# Editing an antibody Fv against a Myxococcota Rieske domain-containing protein

Target sequence: MAPKKEVGRVSVAEVKEKGLVRLTHPPFDVLVAWSDGEVFAIEDACNHAGASLAEGWLEDDCVVCPMHAYVFELRTGKLQRPKGLCGDQRTYEAEIEGDEVVVYDTFSLVVG

Starting Fv: VH: QITLKESGPTLVKPTQTLTLTCTFSGFSLSSNNFGISWIRQPPGKALEWLASIHGKDIKFYNPSLKSRLTVTKDTSKNQVVLTMTNMDPVDTATYYCARKAAYKGYYWGQGTLVTVSS VL: DIQMTQSPSSLSTSVGDRVTITCRASQDIYSNLAWYQQKPGKAPKLLIYDASTLRSGVASRFSGSGSGTDFTFTISSLQPEDVATYFCQQYLNFQYTFGQGTKLEIK

Folding the sequences together gives this model.
Amino acid sequence: MAPKKEVGRVSVAEVKEKGLVRLTHPPFDVLVAWSDGEVFAIEDACNHAGASLAEGWLEDDCVVCPMHAYVFELRTGKLQRPKGLCGDQRTYEAEIEGDEVVVYDTFSLVVG
Amino acid sequence: QITLKESGPTLVKPTQTLTLTCTFSGFSLSSNNFGISWIRQPPGKALEWLASIHGKDIKFYNPSLKSRLTVTKDTSKNQVVLTMTNMDPVDTATYYCARKAAYKGYYWGQGTLVTVSS
Amino acid sequence: DIQMTQSPSSLSTSVGDRVTITCRASQDIYSNLAWYQQKPGKAPKLLIYDASTLRSGVASRFSGSGSGTDFTFTISSLQPEDVATYFCQQYLNFQYTFGQGTKLEIK
């Protein structure tokens, strides 16, 4: 297995304070979220209409898109409401390393 | 366990401003992980959504009542406050606050009846 | 906004009977619909969300179906404790709206 690639990092304090933080990362930005002492990372662009999930809000273990209130589970990226209307959000590995949340791309870097 | 309790006056005169407070336990507004709605029900009539406030101070208002409504939060007191101006007897209703459970509906407060009369 | 039209407005039937209540949305709301039970003087109680998903702890005699604009709520065998007003709620967008309610009584 290839080593996981760091996508970016943000301070734990910032993620706790804001709840949702957008990390700029080519080619697609990543949402970092804090819920119940845990961190999560998923693709920031909502799969329905491309709105930034970082501009939305948290409800329990889900993020709610600000445009049409689509609800995605943070752990799995799965669309919870409305079911079946768009694809699930891609997920990333997020780990707390010291005072920072570090986000890794765990898709195999078996780069075509 | 999440609980919500509405507090405020039960009798208001026409033209006065109503201020209602919702106090929470079982979750914290400082976490920014919340959605709180104010919903009213006139006696014998349908529920009517008034306003919502979410994490990051994102707010929504019923368009037909928007000019009369303000929703705010006080994180230190774990409270959400609704203000409704220019009360009229038709605004007599039970007022509820409710916490959204994402896609699973609401955790409701017990409601408080507000009567608007001279 | 999205209007919810509920029928019937009231229903009187016998213990053990099947009860059917409908809601129609003025536009496609997919499966973004909840059903509530409200007893006098009490806050609404959520029974069903996502049009057909029964909330944990709710009796299995309650069910929901439908998608798009037409939705059905069913009590398979009416019990005395089911006397209440039932109503639907759409939550497709931020401007939540509710059905007018169906008052359910026992003959």

Antibody residues carry H: or L: for the heavy or light chain and are numbered sequentially along each; target residues have no prefix. None of these antibodies was made or assayed, so all structures and outcomes are predictions.

The site on the Rieske protein comprised a strand bearing W57, L58 and E59, the adjoining D60, and a loop containing R81, P82 and K83. Initially the heavy chain mainly covered the strand and the light chain the loop. Each round was compared with the reference, the best design up to that point.

## Round 1: H:N33S + H:A101S + H:Y103F + L:F94L

The calculation strongly disfavored this set. H:N33 had hydrogen-bonded to the D60 backbone, H:A101 had grazed D60, H:Y103 had rested against C62, Q80 and R81, and L:F94 against W57, P66 and A69. Smaller side chains may have loosened this packing, but the variant could not be placed reliably.

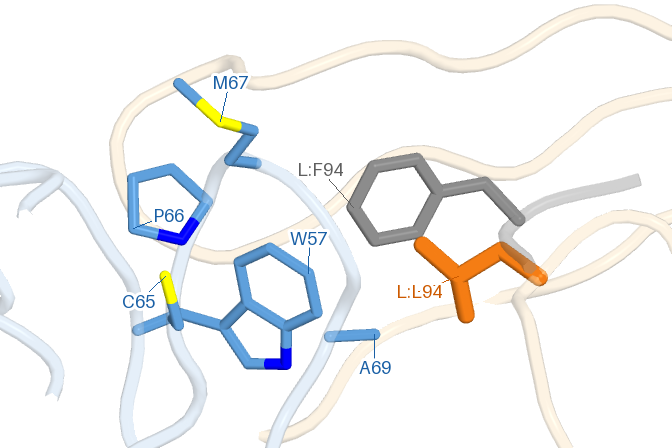
L:F94L beside W57, P66 and A69, with the old side chain gray, the new one orange and target residues blue. Only one of the repeated predictions is pictured each time, with dashes for its possible hydrogen bonds; only those that persist from model to model count as bonds in the text.

## Round 2: H:H54Y + H:I58V + L:F94Y

These edits were also strongly disfavored. All three original residues, in CDR-H2 and CDR-L3, had touched W57. No dependable complex emerged, so it is only an inference that the fit around the indole tolerated little reshaping.

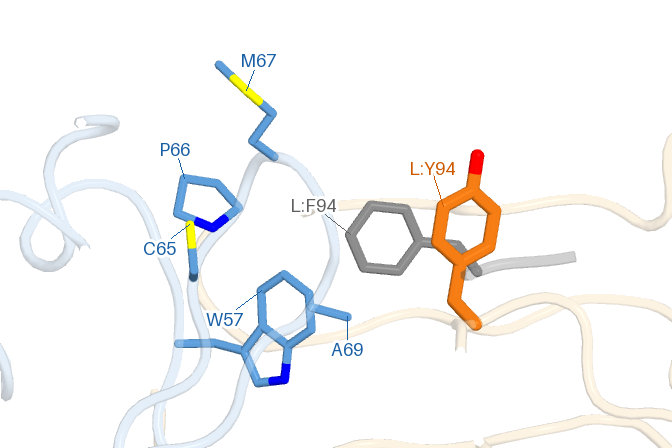
L:F94Y near W57, P66 and A69.

## Round 3: H:I36V + H:A102G + L:N32S

The calculation disfavored the combination and left its binding geometry uncertain. H:A102 had fitted against E59 and C62, and L:N32 against R81 and P82; H:I36 had no lasting contact. Glycine removed a methyl group and may have made CDR-H3 too flexible.

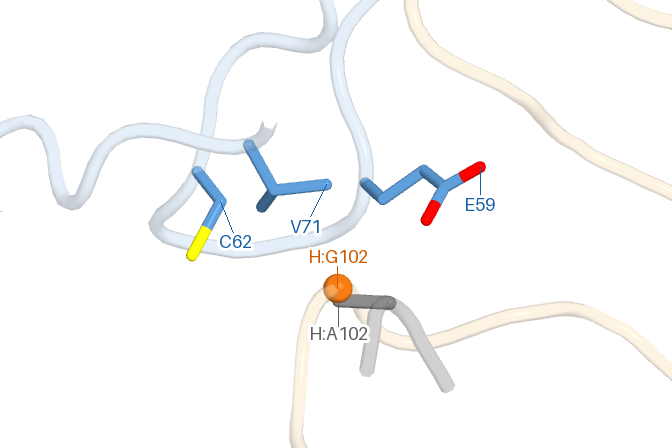
H:A102G with E59, C62 and V71.

## Round 4: H:H54Y + H:A101L + H:A102G + L:F94Q

This variant was heavily disfavored. It altered residues bordering W57, exchanging a phenyl ring for a polar amide at L:94, and redistributed bulk in CDR-H3 near E59 and D60. Without a trustworthy model, the cause remained open.

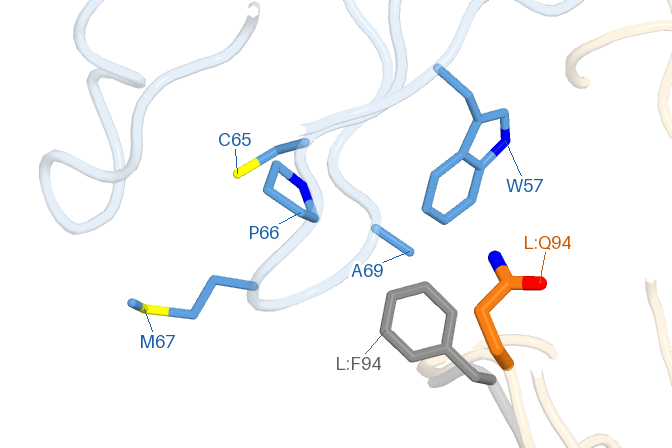
L:F94Q overlaid on the earlier design's pose, near W57, P66 and A69.

## Round 5: H:I36V + H:A101L + H:A102G + L:Y96P

Again the edits were disfavored, and no clear binding mode appeared. Neither H:I36 nor L:Y96 had steadily touched the target. Proline might have distorted CDR-L3, or leucine and glycine might have unsettled CDR-H3 beside E59 and D60.

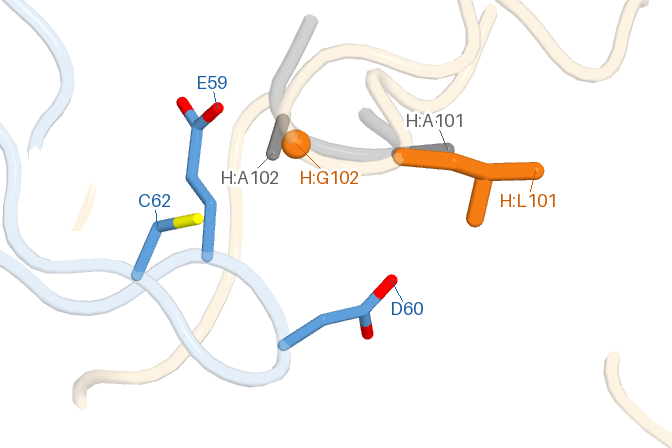
H:A101L + H:A102G beside E59, D60 and C62.

## Round 6: H:G35E + H:G55A + H:F60S + L:Y91D

The calculation disfavored these changes by a wide margin. H:G35 had lain near E59, where glutamate could be repelled, and H:G55 near W57. The aromatic rings that met W57 (H:F60) and R81 (L:Y91) were removed. The new contacts could not be established.

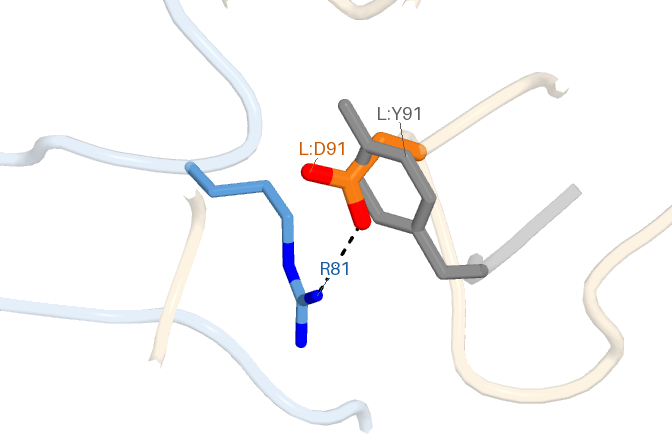
L:Y91D next to R81.

## Round 7: H:N32A + H:N33R + L:S31D + L:Y96A

This set was favored and became the reference. In CDR-H1, H:A32 gave up asparagine's hydrogen bond to the E17 backbone, nestled against G19, L20 and L58, and bonded backbone to backbone with L58, as H:F34 had before. H:R33 kept the D60 backbone bond and also reached S35.

In CDR-L1, L:D31 turned a marginal contact with K83 into a salt bridge. L:A96 made no steady contact. Closer packing and charge pairing plausibly outweighed losses such as the H:R99 bridge to D60, though no edit was isolated.

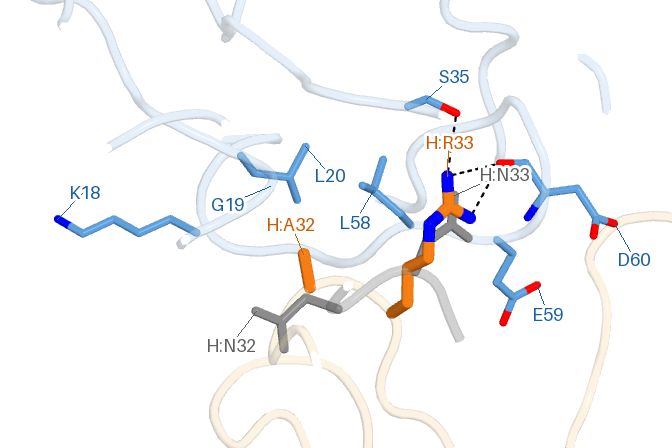
H:N32A + H:N33R among G19, L20, S35, L58 and D60.

## Round 8: L:N32S + L:Y91D

The pair was disfavored. L:D91 gained a salt bridge to R81, but L:S32 lost asparagine's hydrogen bond to that residue. H:K100 also came close to R81, and repulsion between these positive charges may have offset the new bridge.

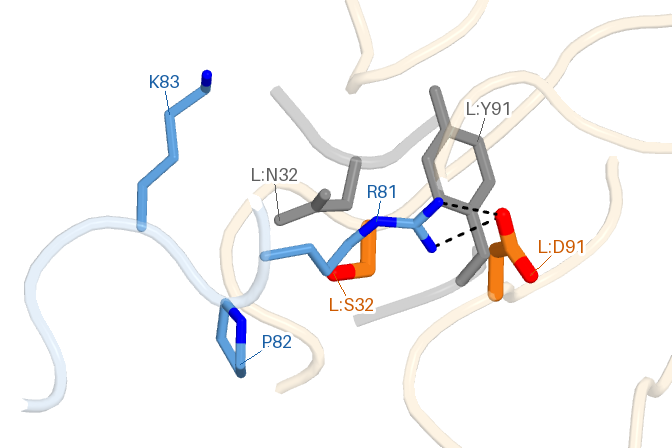
L:N32S + L:Y91D with R81, P82 and K83.

## Round 9: L:Y30R + L:Y91D + L:L92E

The calculation disfavored this trio too. L:D91 again paired with R81, with H:K100 again nearby. L:R30 lay against P82 and L85 where tyrosine had met K83, and L:E92 lost leucine's contact with P82. H:R33 also lost its D60 bond, so the cost may have been spread widely.

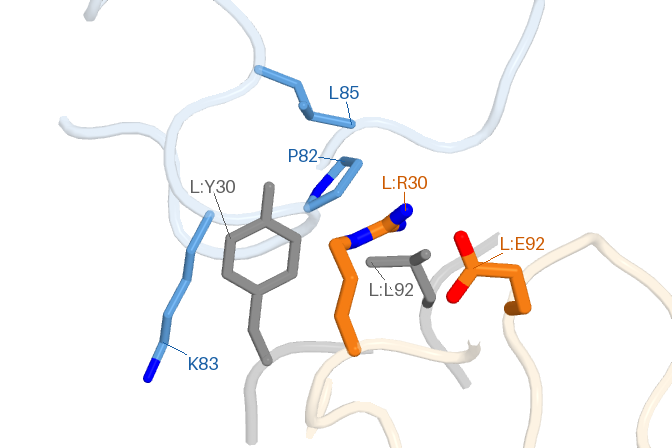
L:Y30R + L:L92E near P82, K83 and L85.

## Round 10: L:L92E + L:F94I

Favored by the calculation, both edits were carried forward. In this setting L:E92 preserved the P82 packing and added a hydrogen bond to the K83 backbone, which a leucine side chain cannot make. L:I94 settled onto A69, which phenylalanine had only brushed in the reference. Either could explain the gain, which came although H:K100 approached R81.

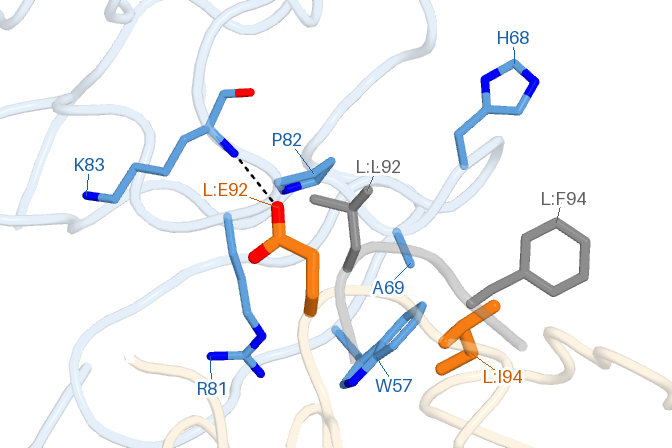
L:L92E + L:F94I with A69, P82 and K83.

## Round 11: H:K100R + L:N32S + L:Y91D

The calculation favored this combination, making it the reference. Where lysine had sat near R81, H:R100 formed a salt bridge with E59. L:D91 traded aromatic packing for a salt bridge to R81, and L:S32 hydrogen-bonded to the same arginine.

The same light-chain pair had been disfavored in round 8. Arginine at H:100 may have relieved the charge conflict, but the round 10 edits were now present too and could have contributed.

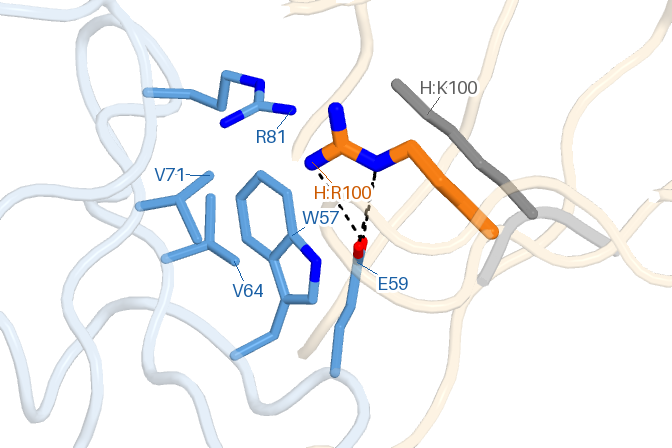
H:K100R amid W57, E59 and R81.

## Round 12: H:A32N + H:R33N + L:D91Y

Restoring these starting residues was strongly disfavored. H:N32 kept only a faint contact with L58, H:N33 no longer reached S35, and L:Y91 leaned on R81 without pairing its charge. The H:K104 salt bridge to D60 disappeared too, suggesting a poorer fit for both chains.

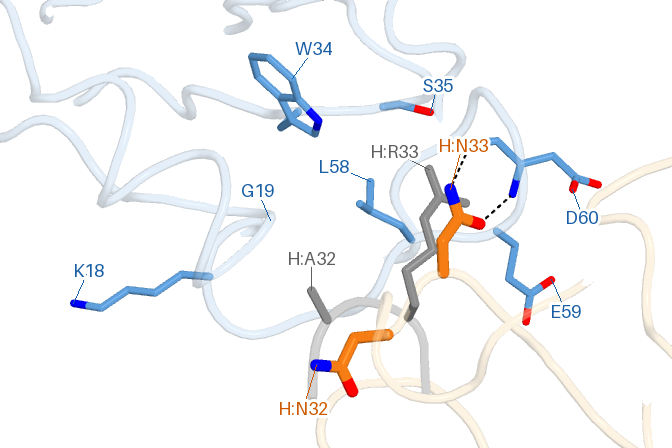
H:A32N + H:R33N near G19, S35, L58 and D60.

## Round 13: H:A32N + H:R33N + H:R100K

The calculation sharply disfavored these reversions. H:N32 retained the L58 backbone bond, but alanine's packing, the H:R33 bond to S35 and the H:R100 bridge to E59 were gone. New hydrogen bonds, including those from H:F34, H:H54 and H:K56, apparently did not compensate.

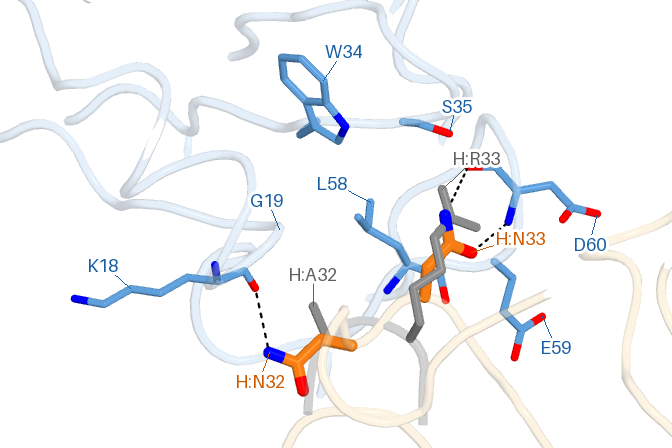
H:A32N + H:R33N with K18, S35, L58 and D60.

## Round 14: H:G55W + L:Y30D + L:D31Y

This variant was disfavored. H:W55 added packing against E55, while H:A32 lost its L58 backbone bond and H:R33 its S35 bond. L:D30 and L:Y31 both touched K83, but neither formed a salt bridge. An acid one position earlier thus seemed no substitute for L:D31.

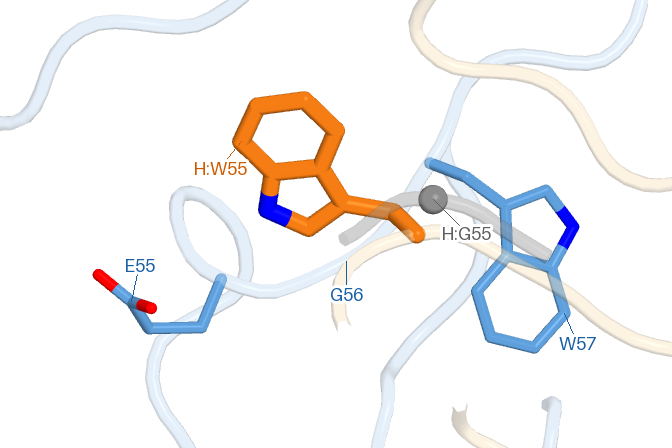
H:G55W beside E55, G56 and W57.

## Round 15: H:H54Y + H:A102G + L:E92L

These substitutions were heavily disfavored. H:Y54 stayed against W57 without histidine's hydrogen bond. H:G102 lost the packing on E59 and C62 along with its backbone bond to E59, and L:L92 held P82 but released K83. Any of these losses could have mattered.

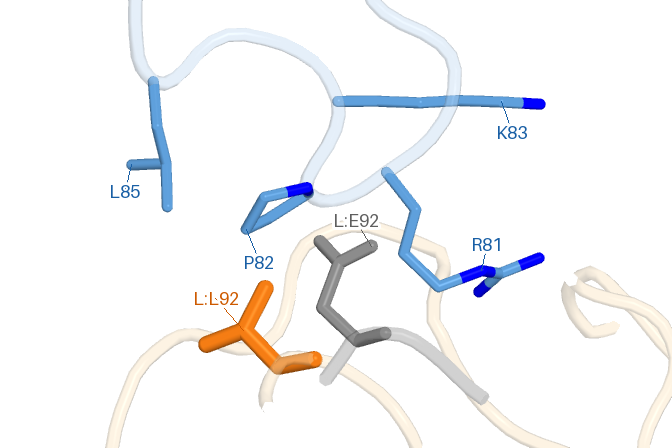
L:E92L by R81, P82, K83 and L85.

## Round 16: H:R100K + L:D31W

The calculation disfavored the pair. Despite having arginine's charge, H:K100 scarcely reached E59, perhaps because lysine is shorter and lacks the broad guanidinium group. L:W31 lay against K83 but could not replace aspartate's salt bridge.

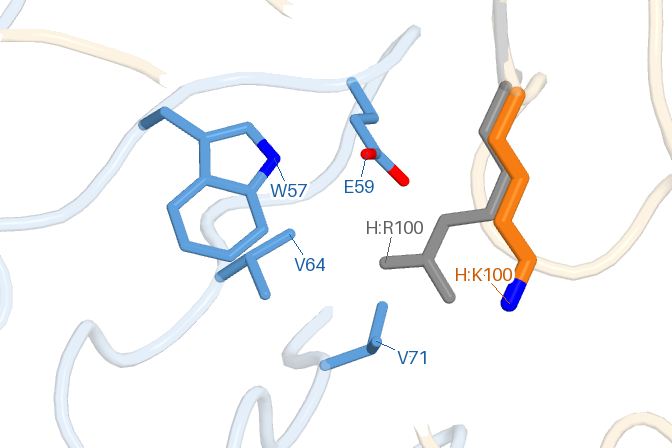
H:R100K with W57, E59, V64 and V71.

## Round 17: H:R33N + L:E92L

Together these reversions were strongly disfavored. Packing on L58 and P82 survived, but the hydrogen bonds to S35 and the K83 backbone vanished, as did the H:K104 bridge to D60. Long polar side chains appeared to help secure both sides of the site.

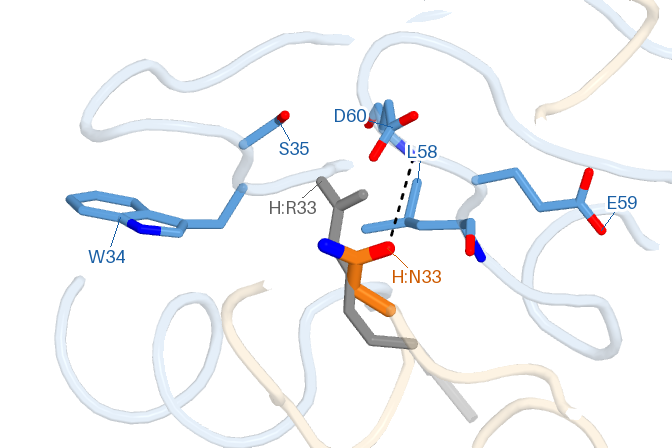
H:R33N near S35, L58 and D60.

## What the target wants from a binder

The round 11 design was the best overall, strongly favored over the start and with a confidently predicted interface. It carried H:N32A + H:N33R + H:K100R + L:S31D + L:N32S + L:Y91D + L:L92E + L:F94I + L:Y96A.

Its sequence: VH: QITLKESGPTLVKPTQTLTLTCTFSGFSLSSARFGISWIRQPPGKALEWLASIHGKDIKFYNPSLKSRLTVTKDTSKNQVVLTMTNMDPVDTATYYCARRAAYKGYYWGQGTLVTVSS VL: DIQMTQSPSSLSTSVGDRVTITCRASQDIYDSLAWYQQKPGKAPKLLIYDASTLRSGVASRFSGSGSGTDFTFTISSLQPEDVATYFCQQDENIQATFGQGTKLEIK

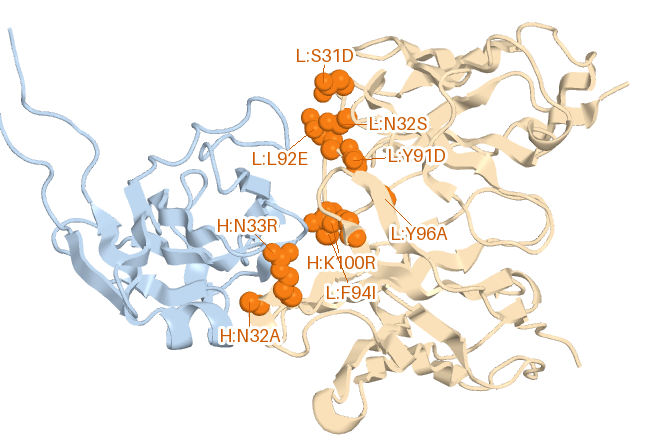
The whole final complex, with the target pale blue, the binder pale orange and side chains changed from the start as orange spheres.

The predictions favored positive side chains opposite the acidic patch: arginine at H:100 for E59 and lysine at H:104 for D60. Opposite the basic loop they favored acids, with L:D91 pairing with R81 alongside L:D50, L:D31 pairing with K83, and L:E92 bonding to the K83 backbone. L:D91 belonged to a favored set only when H:R100 accompanied it.

Elsewhere they favored small alanines at H:32 against L58 and H:102 against E59 and C62, a long hydrogen-bond donor at H:33 for S35, and isoleucine at L:94 against A69. H:H54, H:I58 and H:F60 remained around W57, and the aromatic H:Y103 against C62, Q80 and R81.

Every set containing H:A102G, H:H54Y or H:R33N was disfavored, as were those replacing L:D31 with an aromatic residue. Because edits always came in groups, these are patterns to avoid rather than isolated effects.